# Mutating a minibinder against a bacterial fumarylacetoacetase-like protein

The binder covered a patch of a bacterial fumarylacetoacetase-like C-terminal domain-containing protein. This surface included the target's N-terminal segment, a helix bearing arginines and aliphatic side chains, and neighbouring loops that mixed hydrophobic and acidic residues.

Target sequence: MLDASRIGVGLDEAYRVQDRVHHRLRADSPTVGFKLGYTSRVMREAMGIDEPNHGPLTESMVVTSGTVVSGLLQPKVEPELAVFLDAQGRVERTVASLEVVDSIWQDYQFTWAHNTADGSSAAFAVLGDTMPEGCSPDSVDITLTSSDGSSSLASGNASGLDLPESLVWLANHPDLPRKLRAGDVILTGGLAKPLDLRADGWIEATFVVGGWTTTVRVERGAD

Starting binder, 65 residues: SRRRRRRRLLRRLSRLVGKIGEDIDAEQLFEIIERIRRILEPVRHDPVNLDRLYDQADDIEEILR

This is the structural model for those sequences.
């Protein structure tokens, strides 16, 4: 089992490792956005973590609801709001989404630096329907369910996510590999406790805003 | 079959990830992560392509020695 005290990866090196890996891989799939990790201030404070992190999303990592994914090691799925940016770096639209995370660290036992070096565990962004105009994390209730019978629930303010603050933080981050631009998709942070994505299984999230409801789903192949 | 070979590769990778040791520096970590990510990318497949992914797993094992 790896931890930061045993691996010579410091805070300053974590994004350098992430960026070098991304450059090696992006020749076949350009960067189309980013994901945010550690976006709950409450959770960061409890864990002694000073700030969020980010990881790049390549075109091949962005898929639509109902996609069967494969090539995963120990994946988990969390429900998120994805935002698409306009030319001014403002939110053009908000989309119901799932993030498939897949850590290389055994049993998700990692520090901020280890997670950051591993691309913030990013594997897939699963995009569903466009949410109602003005949607925010505070206004959304989520039911996350798995084919294995497990579930996770979130009410609108449970995450403590500040979306405008998070986007400003990302846009100004010194280790962002490029400036944000029109059409970028940003996964804005997990809104409920993640569930395991079993081989031959599925995970589905139902998003509710007022009287409006949508569902987004991802399935996993046999491997 | 190709599906069976691919499944064996992923099981091997899972065991190697569980064995990542205490004496890995940042350069070695970059090499391990890059190879893991390359193995995990969707394979368009053919027997030759799978052999190259097994070579990546061999390289990870050598680093961990």
């Amino acid at each position: 089992m790896l931890d930061a005290s045993r691996i010579g990866v410091g805070l300053d090196e974590a994004y350098r490792v992430q960026d070098r890996v991304h450059h090696r891989l992006r020749a076949d799939s350009p960067t189309v956005g980013f994901k945010l990790g550690y976006t709950s201030r409450v959770m960061r404070e409890a864990m002694g973590i000073d700030e969020p992190n980010h990881g790049p999303l390549t075109e091949s990592m962005v898929v639509t609801s109902g996609t069967v994914v494969s090539g995963l090691l120990q994946p988990k799925v969390e429900p998120e709001l994805a935002v698409f940016l306009d030319a001014q770096g403002r939110v053009e639209r908000t989309v119901a989404s799932l993030e498939v995370v897949d850590s290389i660290w055994q049993d998700y036992q990692f520090t901020w630096a280890h997670n950051t070096a591993d691309g913030s565990s990013a594997a897939f962004a699963v995009l569903g329907d466009t949410m109602p105009e003005g949607c925010s994390p505070d206004s959304v209730d989520i039911t996350l369910t798995s084919s294995d019978g497990s579930s996770s629930l979130a009410s609108g303010n449970a995450s403590g996510l500040d979306l405008p603050e998070s986007l400003v933080w990302l846009a100004n981050h010194p280790d962002l590999p490029r400036k944000l631009r029109a059409g970028d998709v940003i996964l804005t942070g997990g809104l409920a406790k993640p569930l395991d994505l079993r081989a031959d299984g599925w995970i589905e999230a139902t998003f509710v805003v007022g009287g409006w409801t949508t569902t987004v789903r991802v399935e996993r192949g046999a491997d | 079959s190709r599906r069976r070979r691919r499944r064996r590769l992923l099981r091997r990778l899972s065991r190697l990830v569980g064995k990542i040791g205490e004496d890995i520096d940042a350069e070695q970590l970059f090499e391990i992560i890059e190879r893991i990510r390359r193995i995990l990318e969707p394979v368009r497949h053919d027997p030759v392509n799978l052999d190259r992914l097994y070579d990546q797993a061999d390289d990870i094992e050598e680093i961990l020695r």

All structures and binding effects described here were computed, not measured. Each trial mutated the parent sequence, meaning the best design up to that point, and was compared with it.

## Trial 1: I20L + F30W

I20L + F30W was predicted to be unfavorable for binding. The binder's loop residue Ile20 had rested on target Leu2, and Phe30, in helix 2, on target Arg20, Val21 and Arg24. The variant could not be placed reliably, so crowding by the larger tryptophan remained only a possibility. The parent sequence was kept.

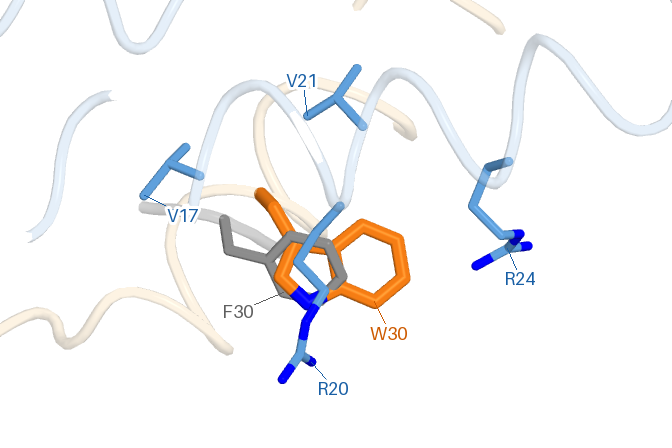
F30W beside target Val17, Arg20, Val21 and Arg24, with the old side chain gray, the new one orange and the target's residues blue. Only one of the repeated predictions is pictured each time, with dashes for its possible hydrogen bonds; the text goes by what most predictions agree on, which may be fewer bonds.

## Trial 2: D25N + L29I

With D25N + L29I, the binder was predicted to grip the target less well. Its loop residue Asp25 had only grazed target Gly8, whereas Leu29, in helix 2, had packed against target Val9 and Trp105. Isoleucine branches nearer the backbone and may have fitted poorly, but no dependable model of the complex emerged. Both mutations were dropped.

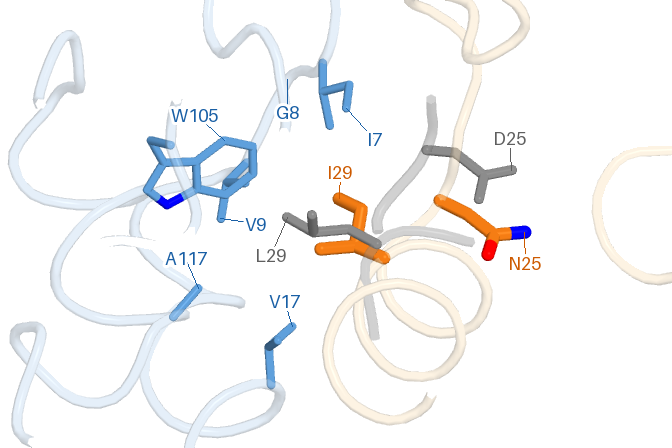
L29I and D25N near target Ile7, Gly8, Val9 and Trp105.

## Trial 3: L40R + D46P

The L40R + D46P variant gained predicted affinity. In binder helix 2, Leu40 had lain against target Gly71, Leu72 and Leu73. Arg40 still touched Leu72, reached Ala123 and Phe124, and engaged Asp102 through a salt bridge and a hydrogen bond to its backbone. Loop position 46 made no lasting contact in either form, so the likelier cause was arginine, whose long stem can pack while its tip pairs with an acid. Both mutations were carried forward.

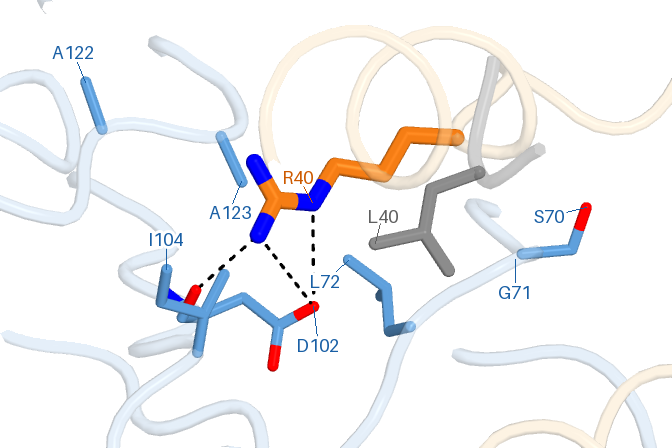
L40R among target Gly71, Leu72, Asp102 and Ala123.

## Trial 4: S14R + V17D

Swapping in S14R + V17D, both in helix 1, gave a stronger binder in the prediction. Ser14 had merely brushed target Met1 and Leu73. Arg14 packed on both, hydrogen-bonded to the backbone of target Leu72 and Leu73, and formed a salt bridge with Asp223, despite the nearby positive charge of target Arg220.

Binder Asp17 traded valine's packing on Met1 for contact with target Gln106, and both new residues made backbone hydrogen bonds with Met1. The added polar contacts plausibly explained the gain, and the pair joined the parent sequence.

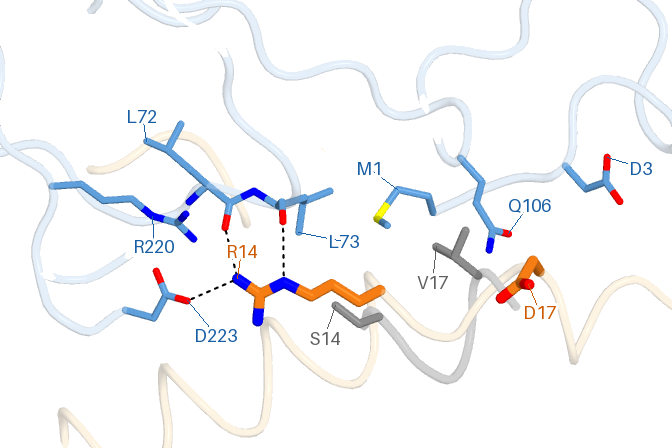
S14R and V17D with target Met1, Leu72, Leu73, Gln106, Arg220 and Asp223.

## Trial 5: E27D + E34L

E27D + E34L, both in helix 2, was computed to favor binding. The shorter Asp27 preserved the salt bridge to target Arg20 and added one to Arg16. Binder Glu34 had packed on target Val21 and Arg24 and paired with the latter's charge; Leu34 gave up that pairing and lay against Arg24 and Leu25. An arginine's stem is a useful hydrophobic surface, which may have suited leucine. The mutations were retained together, their separate shares unknown.

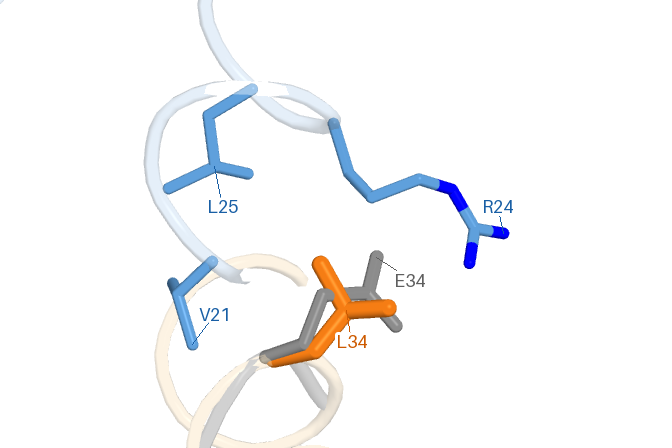
E34L beside target Val21, Arg24 and Leu25.

## Trial 6: I24S + A26Y

With I24S + A26Y, the binder's predicted grip was far worse. Its loop residue Ile24 had packed on target Ile7, and Ala26, in helix 2, against target Glu13. Serine removed hydrophobic surface, while tyrosine added bulk where a methyl group had sufficed. Either could have been costly, but the variant's position on the target was too uncertain to tell. Neither was kept.

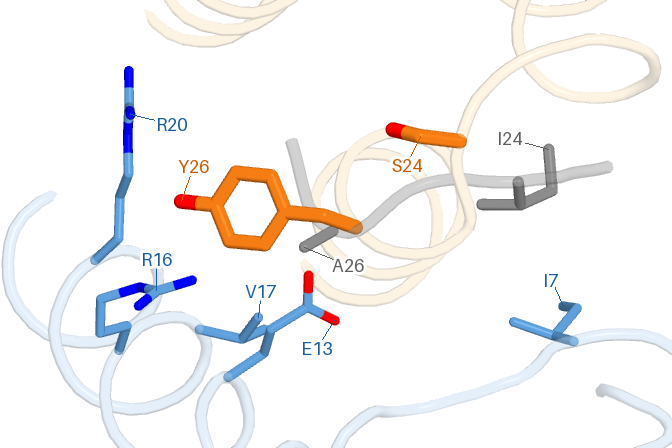
A26Y and I24S near target Ile7, Glu13, Arg16 and Arg20.

## Trial 7: P42G + V43I

The P42G + V43I variant showed a large gain in predicted affinity. In helix 2, Gly42 lost proline's contact with target Phe124, but binder Arg44 now packed there. Ile43 reached target Gly71, with which valine had made no stable contact, and binder Arg40 moved its hydrogen bond from the backbone of Asp102 to that of Gly71. Removing a rigid proline may have let the helix end settle against the target, although the longer isoleucine could also have contributed. Both were carried forward.

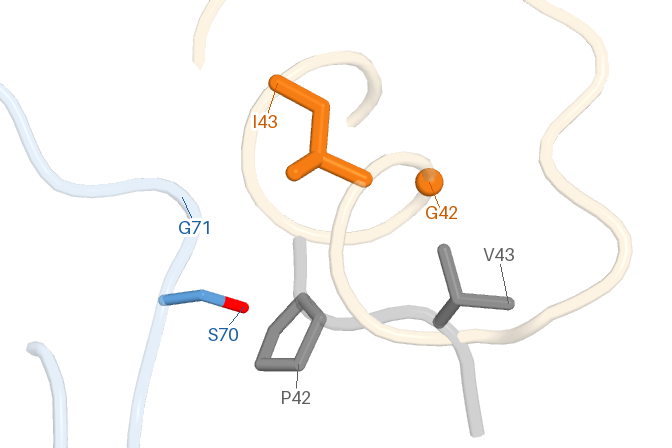
P42G and V43I beside target Ser70 and Gly71, with the old binder laid onto the new pose.

## Trial 8: R15N + R37K

Swapping in R15N + R37K left predicted binding about the same. Position 15, in helix 1, only skimmed target Met1 either way. In helix 2, Lys37 lost arginine's hydrogen bond to the backbone of target Ala122, but kept the packing on Leu25 and the salt bridge and hydrogen bond to Asp118. A long, positive side chain apparently sufficed. The parent sequence stood.

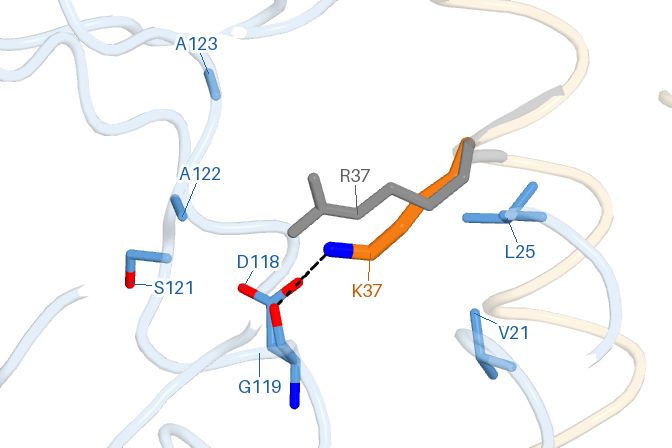
R37K with target Leu25, Asp118 and Ala122.

## Trial 9: L10V + R40H

L10V + R40H was unfavorable for predicted binding. In helix 1, the shorter Val10 lost leucine's contacts with target Gly71 and Asp223. Binder His40 touched only target Leu73, forfeiting the Asp102 salt bridge and the Gly71 hydrogen bond, as might be expected of a shorter, mostly neutral side chain. The binder also shifted on the target, which obscured each mutation's role. Both were discarded.

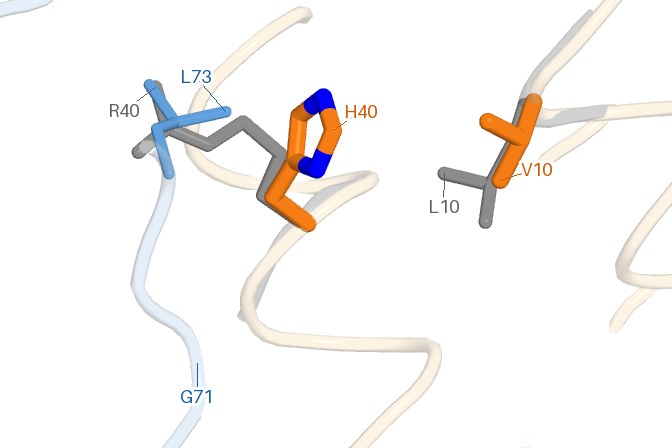
R40H and L10V near target Gly71 and Leu73, with the old binder laid onto the new pose.

## Trial 10: D25N + R37K

With D25N + R37K, the modelled grip on the target hardly changed. Binder position 25 made no persistent contact as either residue, and Lys37 again held target Leu25 and Asp118. The apparent tolerance of Asn25 pointed to L29I as the likelier problem in trial 2, though the parent sequence had changed since then. Neither mutation was adopted.

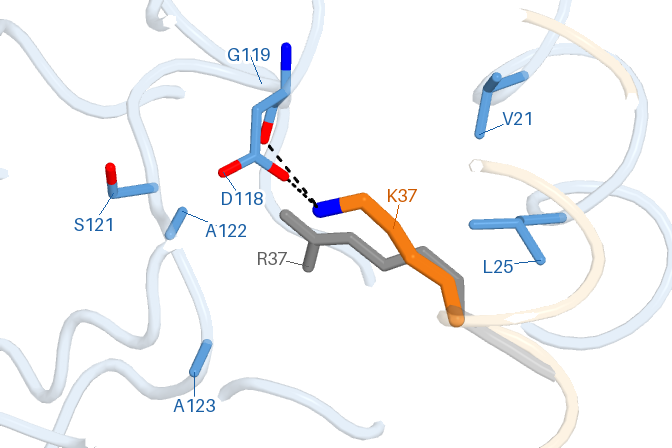
R37K beside target Leu25, Asp118 and Ala122.

## Trial 11: D27E + I36A

The D27E + I36A variant suffered a large loss of predicted affinity. Glu27 maintained the salt bridge to target Arg20, but Ala36, also in helix 2, scarcely reached target Ile104, against which isoleucine had packed. Binder Arg14 and Arg37 also lost hydrogen bonds to the backbone of target Leu72 and Asp118, respectively. A gap in the hydrophobic centre was the most plausible cause, although I36A was not tested alone. The pair was rejected.

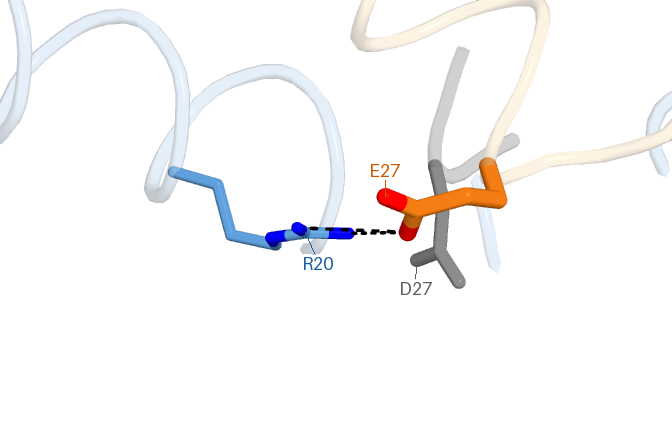
D27E beside target Arg20.

## Trial 12: I20Q + R37K

Swapping in I20Q + R37K gave a binder predicted to match the parent sequence, which was kept. Gln20 exchanged isoleucine's packing on target Arg6 and Ile7 for contacts with Leu2 and Asp3, including a hydrogen bond to the Asp3 backbone. Its own backbone stayed bonded to target Arg6, and binder Lys37 behaved as before. The new contacts may have offset those lost.

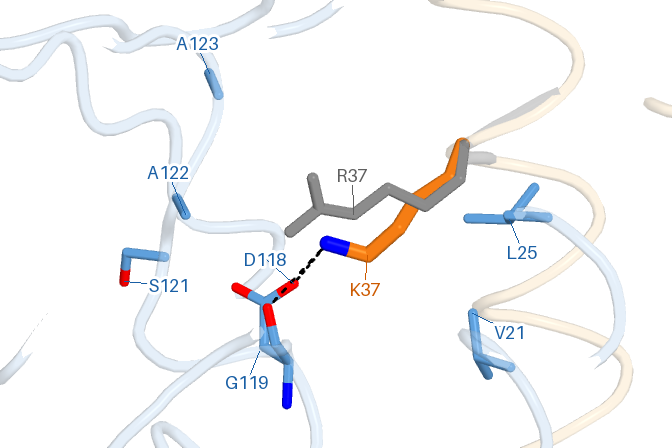
R37K near target Leu25, Asp118 and Ala122.

## Trial 13: R37K + E41A

R37K + E41A had essentially no effect on predicted binding. Lys37 once more paired with target Asp118. Ala41, in helix 2, lost glutamate's hydrogen bond to target Ser60, suggesting that this bond was worth little, as is common where water can compete. The parent sequence remained.

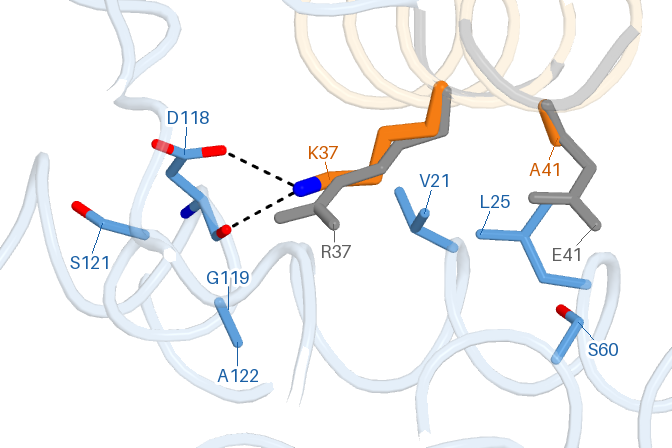
R37K and E41A with target Leu25, Ser60, Asp118 and Ala122.

## Trial 14: R15N + I20Q

With R15N + I20Q, the binder was expected to hold the target about as well as before. Asn15 stayed at the fringe of target Met1, and Gln20 again turned toward target Leu2 and Asp3. Both mutations thus appeared tolerable without Lys37, but neither was carried forward.

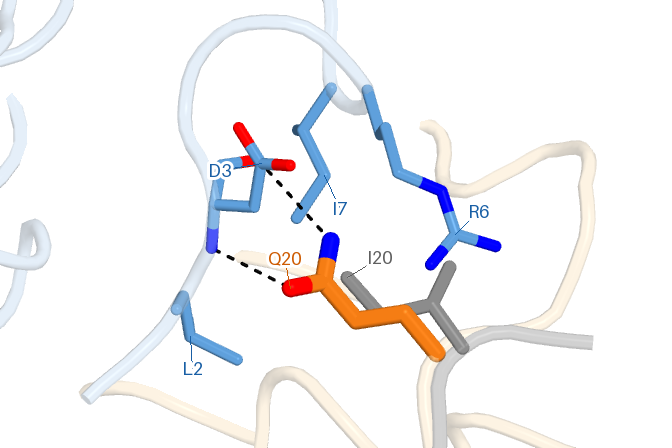
I20Q among target Leu2, Asp3, Arg6 and Ile7.

## Trial 15: R37K + Q56M

The R37K + Q56M variant roughly retained the predicted affinity of the parent sequence. Position 56, in helix 3, had no regular contact with the target, so methionine offered no evident extra packing. Lys37 repeated its contacts with target Leu25 and Asp118. Both mutations were set aside.

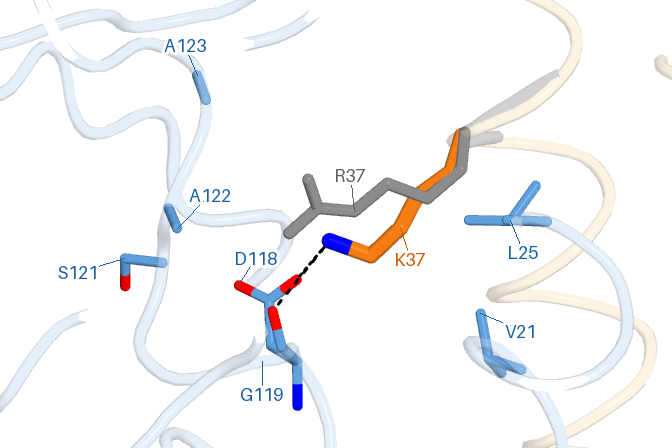
R37K next to target Leu25, Asp118 and Ala122.

## Trial 16: R6Y + I24V

Swapping in R6Y + I24V left the computed binding strength much the same. In binder helix 1, Arg6 had barely met target Asp223, whereas Tyr6 packed on target Gly71. Binder Val24 preserved the contact with target Ile7, so a slightly smaller hydrophobic residue seemed adequate there. Hydrogen bonds from helix 2 to target Gly71 and Ser60 disappeared, perhaps cancelling any benefit. The parent sequence was unchanged.

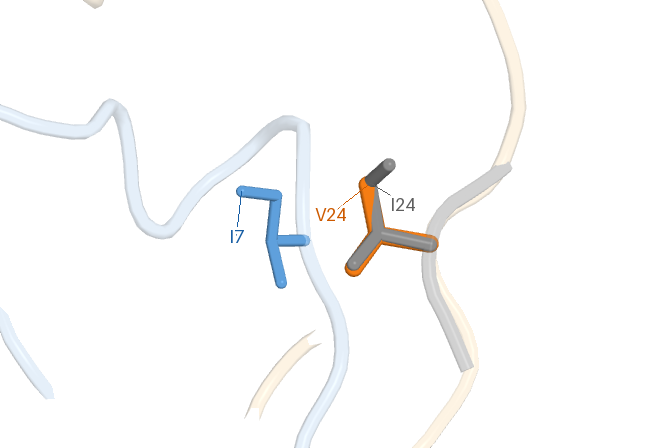
I24V beside target Ile7.

## Trial 17: I20V + R40V

I20V + R40V was predicted to be unfavorable. Binder Val20 still packed on target Arg6 and Ile7 but lost the backbone hydrogen bond to Arg6. Val40 lay against target Gly71, Leu72 and Leu73, much as the original leucine had, without arginine's salt bridge or hydrogen bond. Leucine, histidine and valine had all fared worse than arginine here, implicating its reach and charge, though always alongside another mutation. The pair was dropped.

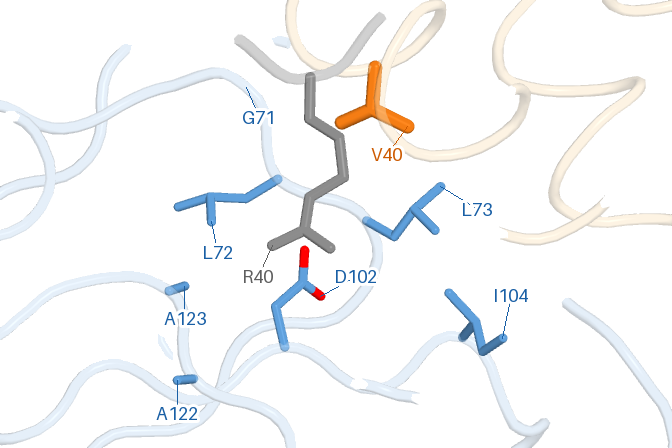
R40V among target Gly71, Leu72, Leu73 and Asp102.

## The final design

The best design came from trial 7 and carried S14R + V17D + E27D + E34L + L40R + P42G + V43I + D46P. It was predicted to bind far better than the starting binder, with a confidently modelled interface.

Final sequence: SRRRRRRRLLRRLRRLDGKIGEDIDADQLFEIILRIRRIREGIRHPPVNLDRLYDQADDIEEILR

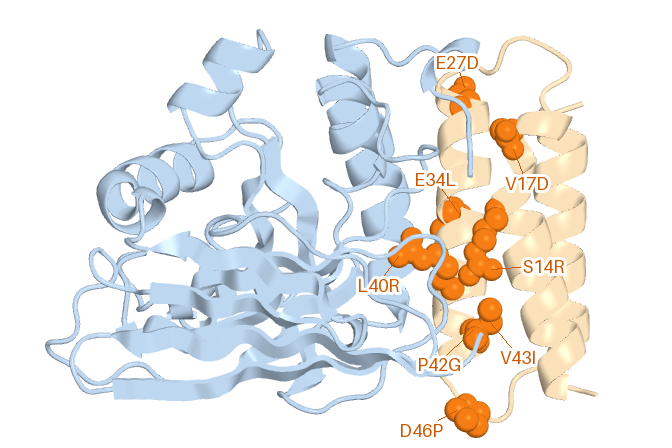
The whole final complex, with the target pale blue, the binder pale orange and the side chains that differ from the start as orange spheres.

## What this target wants from a binder

The predictions favored a hydrophobic face on binder helix 2: Leu29 against target Ile7 and Trp105, Phe30 and Leu34 along the target helix around Arg24, and Ile33 and Ile36 against target Ile104. Isoleucine or valine at binder position 24 covered target Ile7, while Leu10 and Ile43, the latter introduced with Gly42, met target Gly71.

Around this core, the models favored complementary charges: binder Arg14 for target Asp223, Arg40 for Asp102, arginine or lysine at 37 for Asp118, and an acid at 27 for target Arg20. Binder positions 6, 15, 25, 41 and 56 appeared tolerant, and position 20 accepted glutamine.

The predictions argued against shrinking binder positions 10, 24 or 36 too far, enlarging 26 or 30, placing isoleucine at 29, or replacing Arg40 with a shorter, neutral residue. Each of these cautions was inferred from paired mutations.